# Mutational study of a nanobody against holo-[acyl-carrier-protein] synthase

The target is holo-[acyl-carrier-protein] synthase from Gammaproteobacteria: MIVSIGTDICSLSRIESAWRRFGDRFVERVLSAGERRAFYELAVANRAAYLCKRFAAKEALGKALGTGIGAGISWQHMEVRRRRGEAPEVVLSGEAKVRADAMGVERIHLSLSDEKDFALAFAVFESR

The starting nanobody, numbered sequentially rather than by an antibody scheme, is: QVQLVESGGGLVQPGGSLRLSCAASGSNFSINDMGWYRQAPGKQRELVAHIMYNGFAVYADSVKGRFTISRDNAKNTVYLQMNSLKPEDTAVYYCNEIPPGVSVEASDLGGSGVSWGQGTQVTVSS

Predicted starting complex, target first:
Amino acid sequence: MIVSIGTDICSLSRIESAWRRFGDRFVERVLSAGERRAFYELAVANRAAYLCKRFAAKEALGKALGTGIGAGISWQHMEVRRRRGEAPEVVLSGEAKVRADAMGVERIHLSLSDEKDFALAFAVFESR
Amino acid sequence: QVQLVESGGGLVQPGGSLRLSCAASGSNFSINDMGWYRQAPGKQRELVAHIMYNGFAVYADSVKGRFTISRDNAKNTVYLQMNSLKPEDTAVYYCNEIPPGVSVEASDLGGSGVSWGQGTQVTVSS
């Protein structure tokens, strides 16, 4: 059963501007440790798109939690893992996981897409 | 025309608190990123805090844990709550507004599309 959904569209130029202005400070706020390792392994030309997709993904997850990010829900409570040829995997921790468990969530589906100017994320929370 | 009006500055003793406000008009506030910067005499303007349209915030290391940026989209206003103030926080504080699609370098905040307020003085002295 689908118990919640969330979607978000994120501007690439807005993310690039924040990254250029705030550097690693911005990256460390948005990305988990695992995501930062993957990020720094990317060619520089691909990093902005990665950030934008992760920013959109975490906003979509926050919407699916019914709270948005804030009020105890942190960017660091969310990790998007991607192996070559597979769908993105979402791992929740902290208060985000507590909330998802209280909602009866057993599976999280995430789809990411990007274009020249933006990235889109779509999250589905599924129960039994 | 975009207008940004800062308020809430003043003289305060070390350890004290102030809350700055920046009221915006003439723009679609809810889709813009907002920021607080400061400039002490003889120094370059520096970031204090930045808040994106969605509430995502970034802080300078020197104010992290003491200052909190927030926004109220219904009132077109951004705030800076300043706690545990130190003499080195003495400066003119400016707010700015950055619309979506505006790409600026951290060192070039006077660039096209960024709007600035006139500033409010904060003085921390015993």

Every structure and outcome below reflects a computed view of the interface, not a laboratory measurement.

1. Binding after F56Y/G101A is predicted to be much weaker than for the starting design. In CDR2, F56 nestles among target F26, R29, V30, F55 and W75, while G101 in CDR3 grazes target S13. The variant cannot be placed reliably. A hydroxyl may suit this largely nonpolar pocket poorly, but losing glycine's flexibility could also matter.

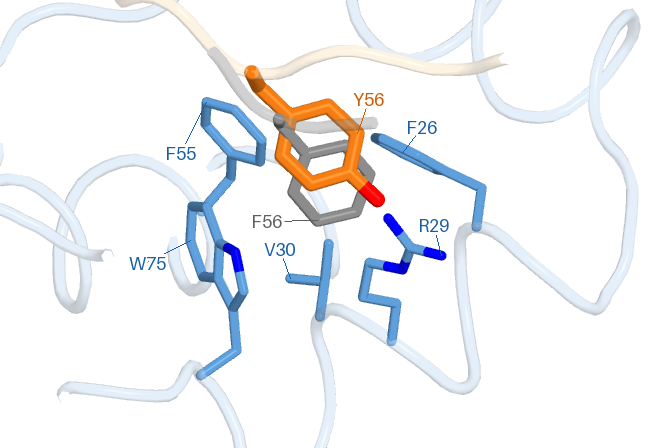
F56Y is shown with the old side chain in gray, the new one in orange, and target F26, R29, V30, F55 and W75 in blue. Here and below, any dashes link polar atoms that lie close in one sampled model; the discussion ignores those that don't recur across predictions.

2. The I98S variant, modelled with the target, appears to be a much weaker binder. I98 in CDR3 only brushes target R21, so its contacts do not explain why the pose becomes uncertain. It may support the loop's shape.

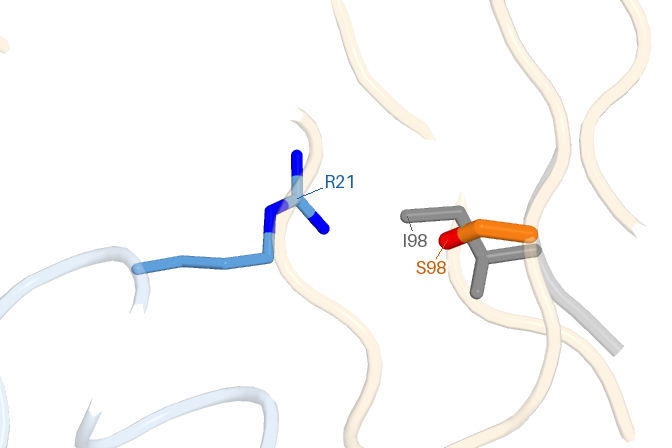
I98S is shown near target R21, with the variant laid onto the earlier design's pose.

3. Next to the starting design, the Y53W variant is predicted to bind better, and it becomes the working design. In CDR2, tyrosine lies against target R14, whereas tryptophan also reaches target F55, plausibly burying more surface. Binder P100 replaces M52 against target R14, and binder S103 gains a hydrogen bond to target S17.

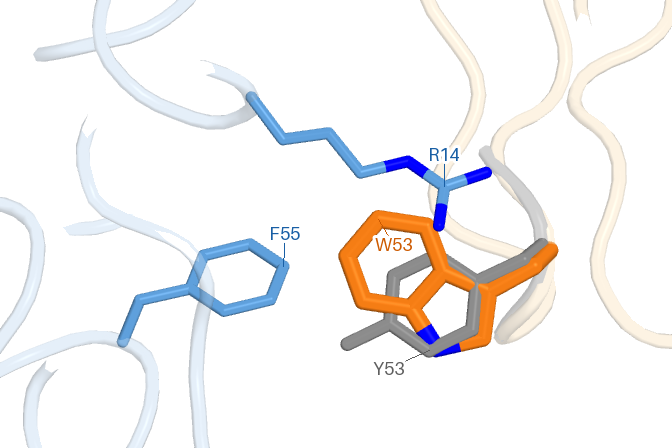
Y53W is shown with target R14 and F55.

4. Predicted binding after V58M/S107A is much stronger, and both mutations are carried forward. V58 in CDR2 rests on target F22, while the longer, flexible methionine also meets target R25 and R29. Position 107 in CDR3 makes no lasting contact either way, so methionine is the likelier cause, although this variant does not separate the two.

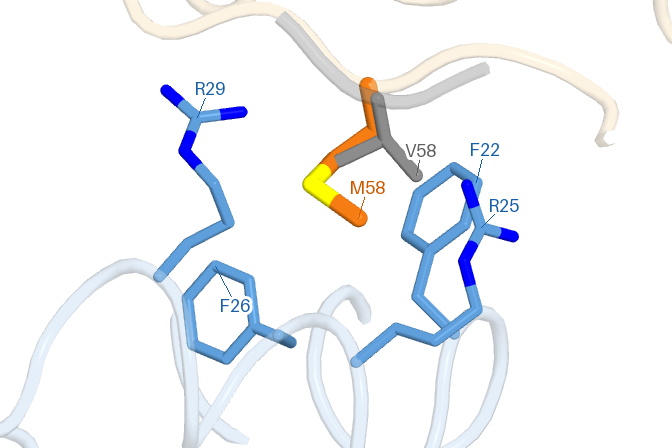
V58M is shown among target F22, R25, F26 and R29.

5. The modelled D33H/E105R variant seems a far weaker binder. D33 in CDR1 and E105 in CDR3 form salt bridges with target R14 and R20, respectively, and no dependable pose emerges after their replacement. Removing both acids while adding a positive charge probably suits this arginine-rich surface badly.

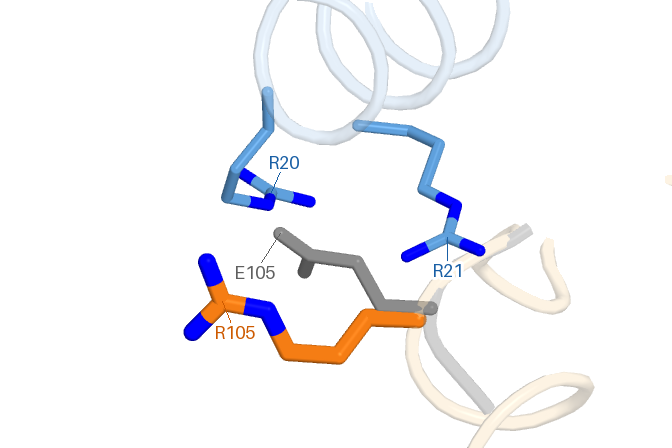
E105R is shown beside target R20 and R21.

6. Against the working design, D33Y/N54H/F56M/A57S is expected to bind far worse. The mutations reach the salt bridge to target R14, the hydrogen bond from N54 to target E59, the pocket-filling F56, and A57, whose backbone bonds to target R29. The resulting pose is uncertain, and the loss cannot be assigned to any one change.

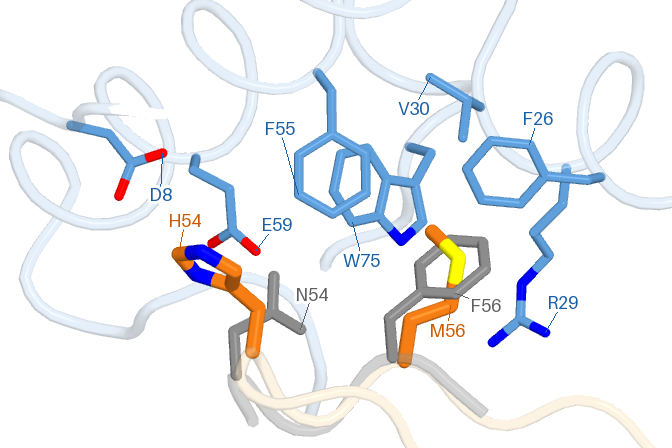
F56M and N54H are shown with target D8, F26, R29, V30, F55, E59 and W75.

7. Binding after N32Y/W53Y/M58F/Y59W is computed to be much weaker. Position 32 still skims target R14, position 59 keeps its backbone bond to target R25, and Y53 adds a hydrogen bond to target D8. F58 exchanges target R29 for F26. A rigid ring may fit here less well than methionine, but the other mutations could contribute.

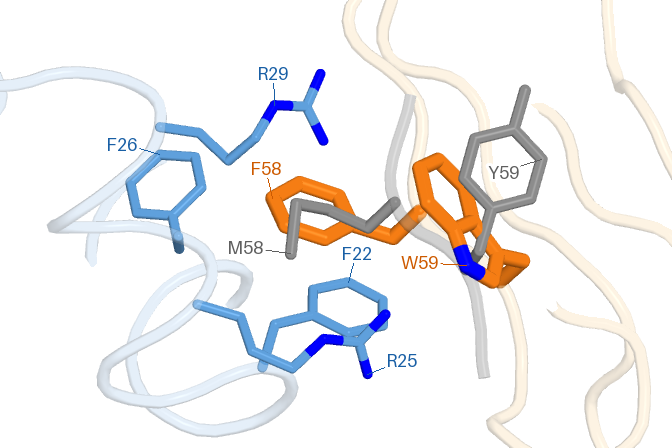
M58F and Y59W are shown with target F22, R25, F26 and R29.

8. The W53Y variant, modelled in the complex, seems about equal as a binder, and the working design keeps tryptophan. Tyrosine now touches both target R14 and F55, as tryptophan does, and hydrogen-bonds to target D8. Tryptophan's earlier advantage therefore appears to depend on the surrounding sequence.

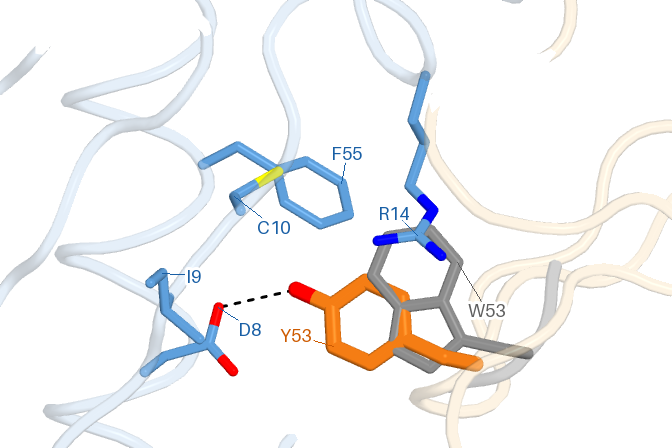
W53Y is shown with target D8, I9, C10, R14 and F55.

9. Next to the working design, W53Y/M58V is predicted to bind far worse. Valine retains target F22 but loses R25 and R29, and Y53 contacts only target R14. Since W53Y alone changes little, the loss points to position 58. Methionine's reach may also help seat the rest of CDR2.

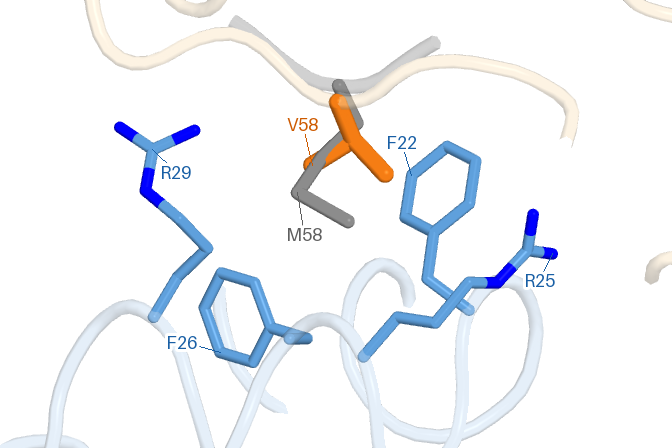
M58V is shown among target F22, R25, F26 and R29.

10. Predicted binding after W53Y/E105D/A106W/A107S is stronger, and this variant becomes the working design. The shorter D105 gives up the salt bridge to target R20. Where alanine made no lasting contact, W106 lies across target S17, R20 and R21 and hydrogen-bonds to the S17 backbone. Y53 bonds to target D8, and position 107 remains free. An indole against the arginines plausibly drives the gain, though it is not tested alone.

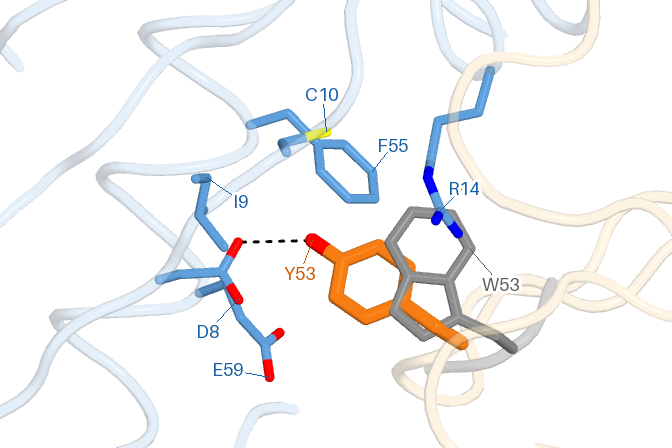
W53Y is shown with target D8, I9, C10, R14, F55 and E59.

11. The D33E/M52R variant appears, as modelled, to be a much weaker binder. D33 pairs with target R14, and M52 in CDR2 lies against target F26 and F55. The variant has no reliable placement. Burying a charge beside these rings is probably costly, and the longer acid may also fit poorly.

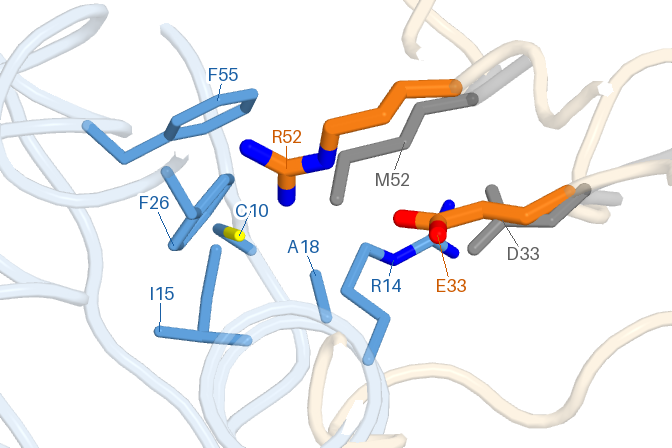
M52R and D33E are shown with target C10, R14, I15, A18, F26 and F55, with the variant laid onto the earlier design's pose.

12. Compared with the working design, I31V/F56L is expected to bind worse. Position 31 in CDR1 keeps its backbone bond to target R14. Leucine occupies the F56 pocket but no longer reaches target V30, and binder M58 loses target R29. Incomplete filling by the smaller side chain is a plausible, though unisolated, cause.

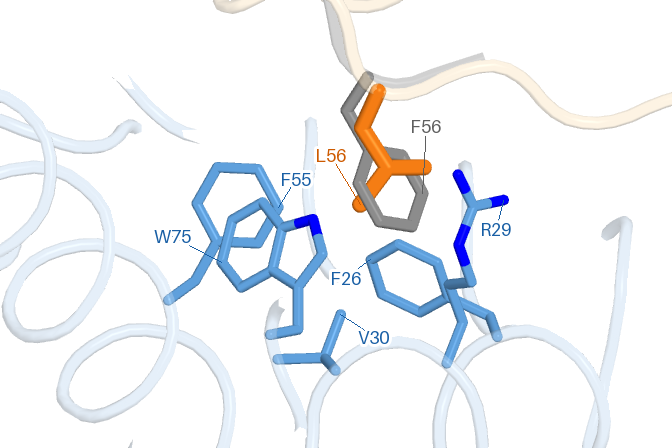
F56L is shown among target F26, R29, V30, F55 and W75.

13. Binding after I31M/D33E/Y59K/V102M is predicted to be far weaker. Positions 31 and 59 keep their backbone bonds, and E33 still pairs with target R14. However, position 102 loses its backbone bond to target S13, Y53 leaves target D8, and M52 leaves target F26. The longer acid may shift the loops, and lysine near target R25 may add repulsion.

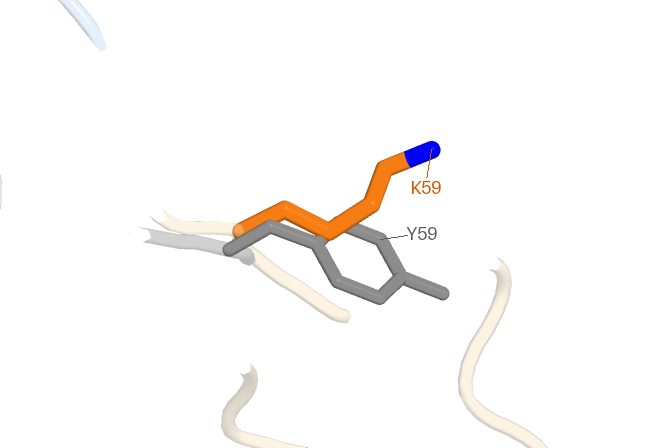
Y59K is shown with no target residue close enough to be drawn.

14. Modelled with the target, I31E/Y53R/F56L/P100K seems a much weaker binder. Beforehand, I31, Y53 and, marginally, P100 all touch target R14, while F56 fills its pocket. Afterwards the pose is uncertain. New positive charges near that arginine may compound the effect of a smaller residue at 56.

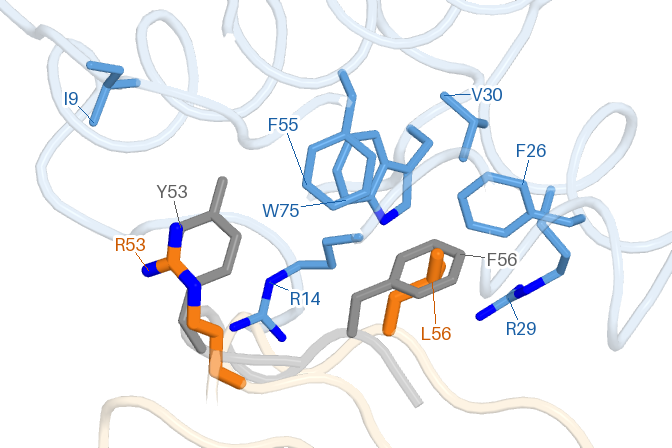
F56L and Y53R are shown with target I9, R14, F26, R29, V30, F55 and W75.

15. Next to the working design, N54A/M58I/G113A/V114R is computed to bind far worse. Alanine loses the hydrogen bond to target E59, and isoleucine touches target F22 and F26 but misses R25 and R29, as valine does. Positions 113 and 114 in CDR3 stay clear of the target, making the CDR2 mutations the likelier causes.

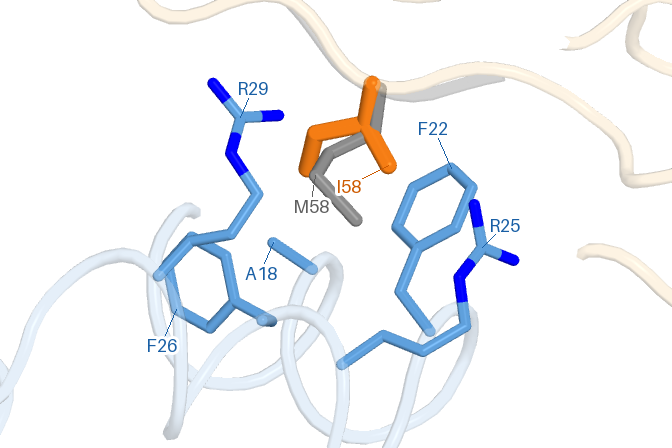
M58I is shown with target A18, F22, R25, F26 and R29.

16. Predicted binding after D33Y is much weaker. Tyrosine hydrogen-bonds to the backbone of target R14 and A18 and touches target S17, but the salt bridge to R14 disappears. Binder M52 also loses target F26, and G101 its bond to target S11. The new contacts apparently cannot offset the lost charge pair and the added bulk.

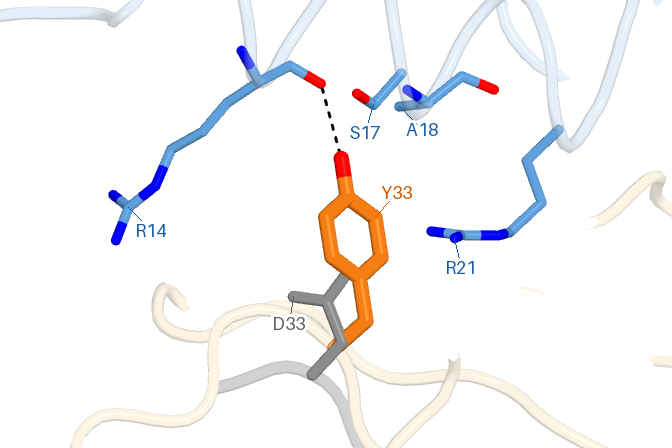
D33Y is shown with target R14, S17, A18 and R21, with the old binder laid onto the new pose.

The best design overall is variant 10, which differs from the start by V58M/E105D/A106W and is predicted to bind far better: QVQLVESGGGLVQPGGSLRLSCAASGSNFSINDMGWYRQAPGKQRELVAHIMYNGFAMYADSVKGRFTISRDNAKNTVYLQMNSLKPEDTAVYYCNEIPPGVSVDWSDLGGSGVSWGQGTQVTVSS

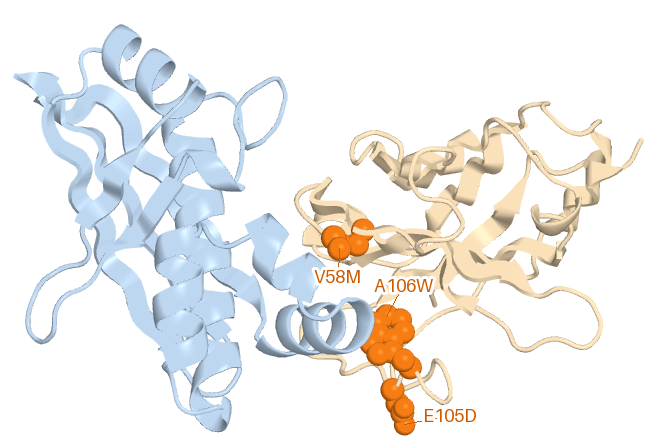
The final complex is shown with the target in pale blue, the binder in pale orange, and side chains that differ from the start as orange spheres.

The predictions favor a binder whose CDR2 covers the target's aromatic patch with well-fitted nonpolar side chains. This means phenylalanine at 56, methionine at 52 and, most clearly, methionine at 58, spanning target F22, R25 and R29. Position 53 accepts tyrosine or tryptophan when M58 is present. Around this core, they favor aspartate at 33 opposite target R14 and isoleucine over serine at 98. Less certainly, they prefer asparagine at 54 beside target E59 and tryptophan at 106 across target S17, R20 and R21, alongside which the salt bridge from 105 appears dispensable.

They disfavor valine at 58 and tyrosine at 33. Variants with several mutations also argue against other replacements at these positions, a smaller or more polar residue at 56, and new positive charge near the target's arginines or aromatic patch.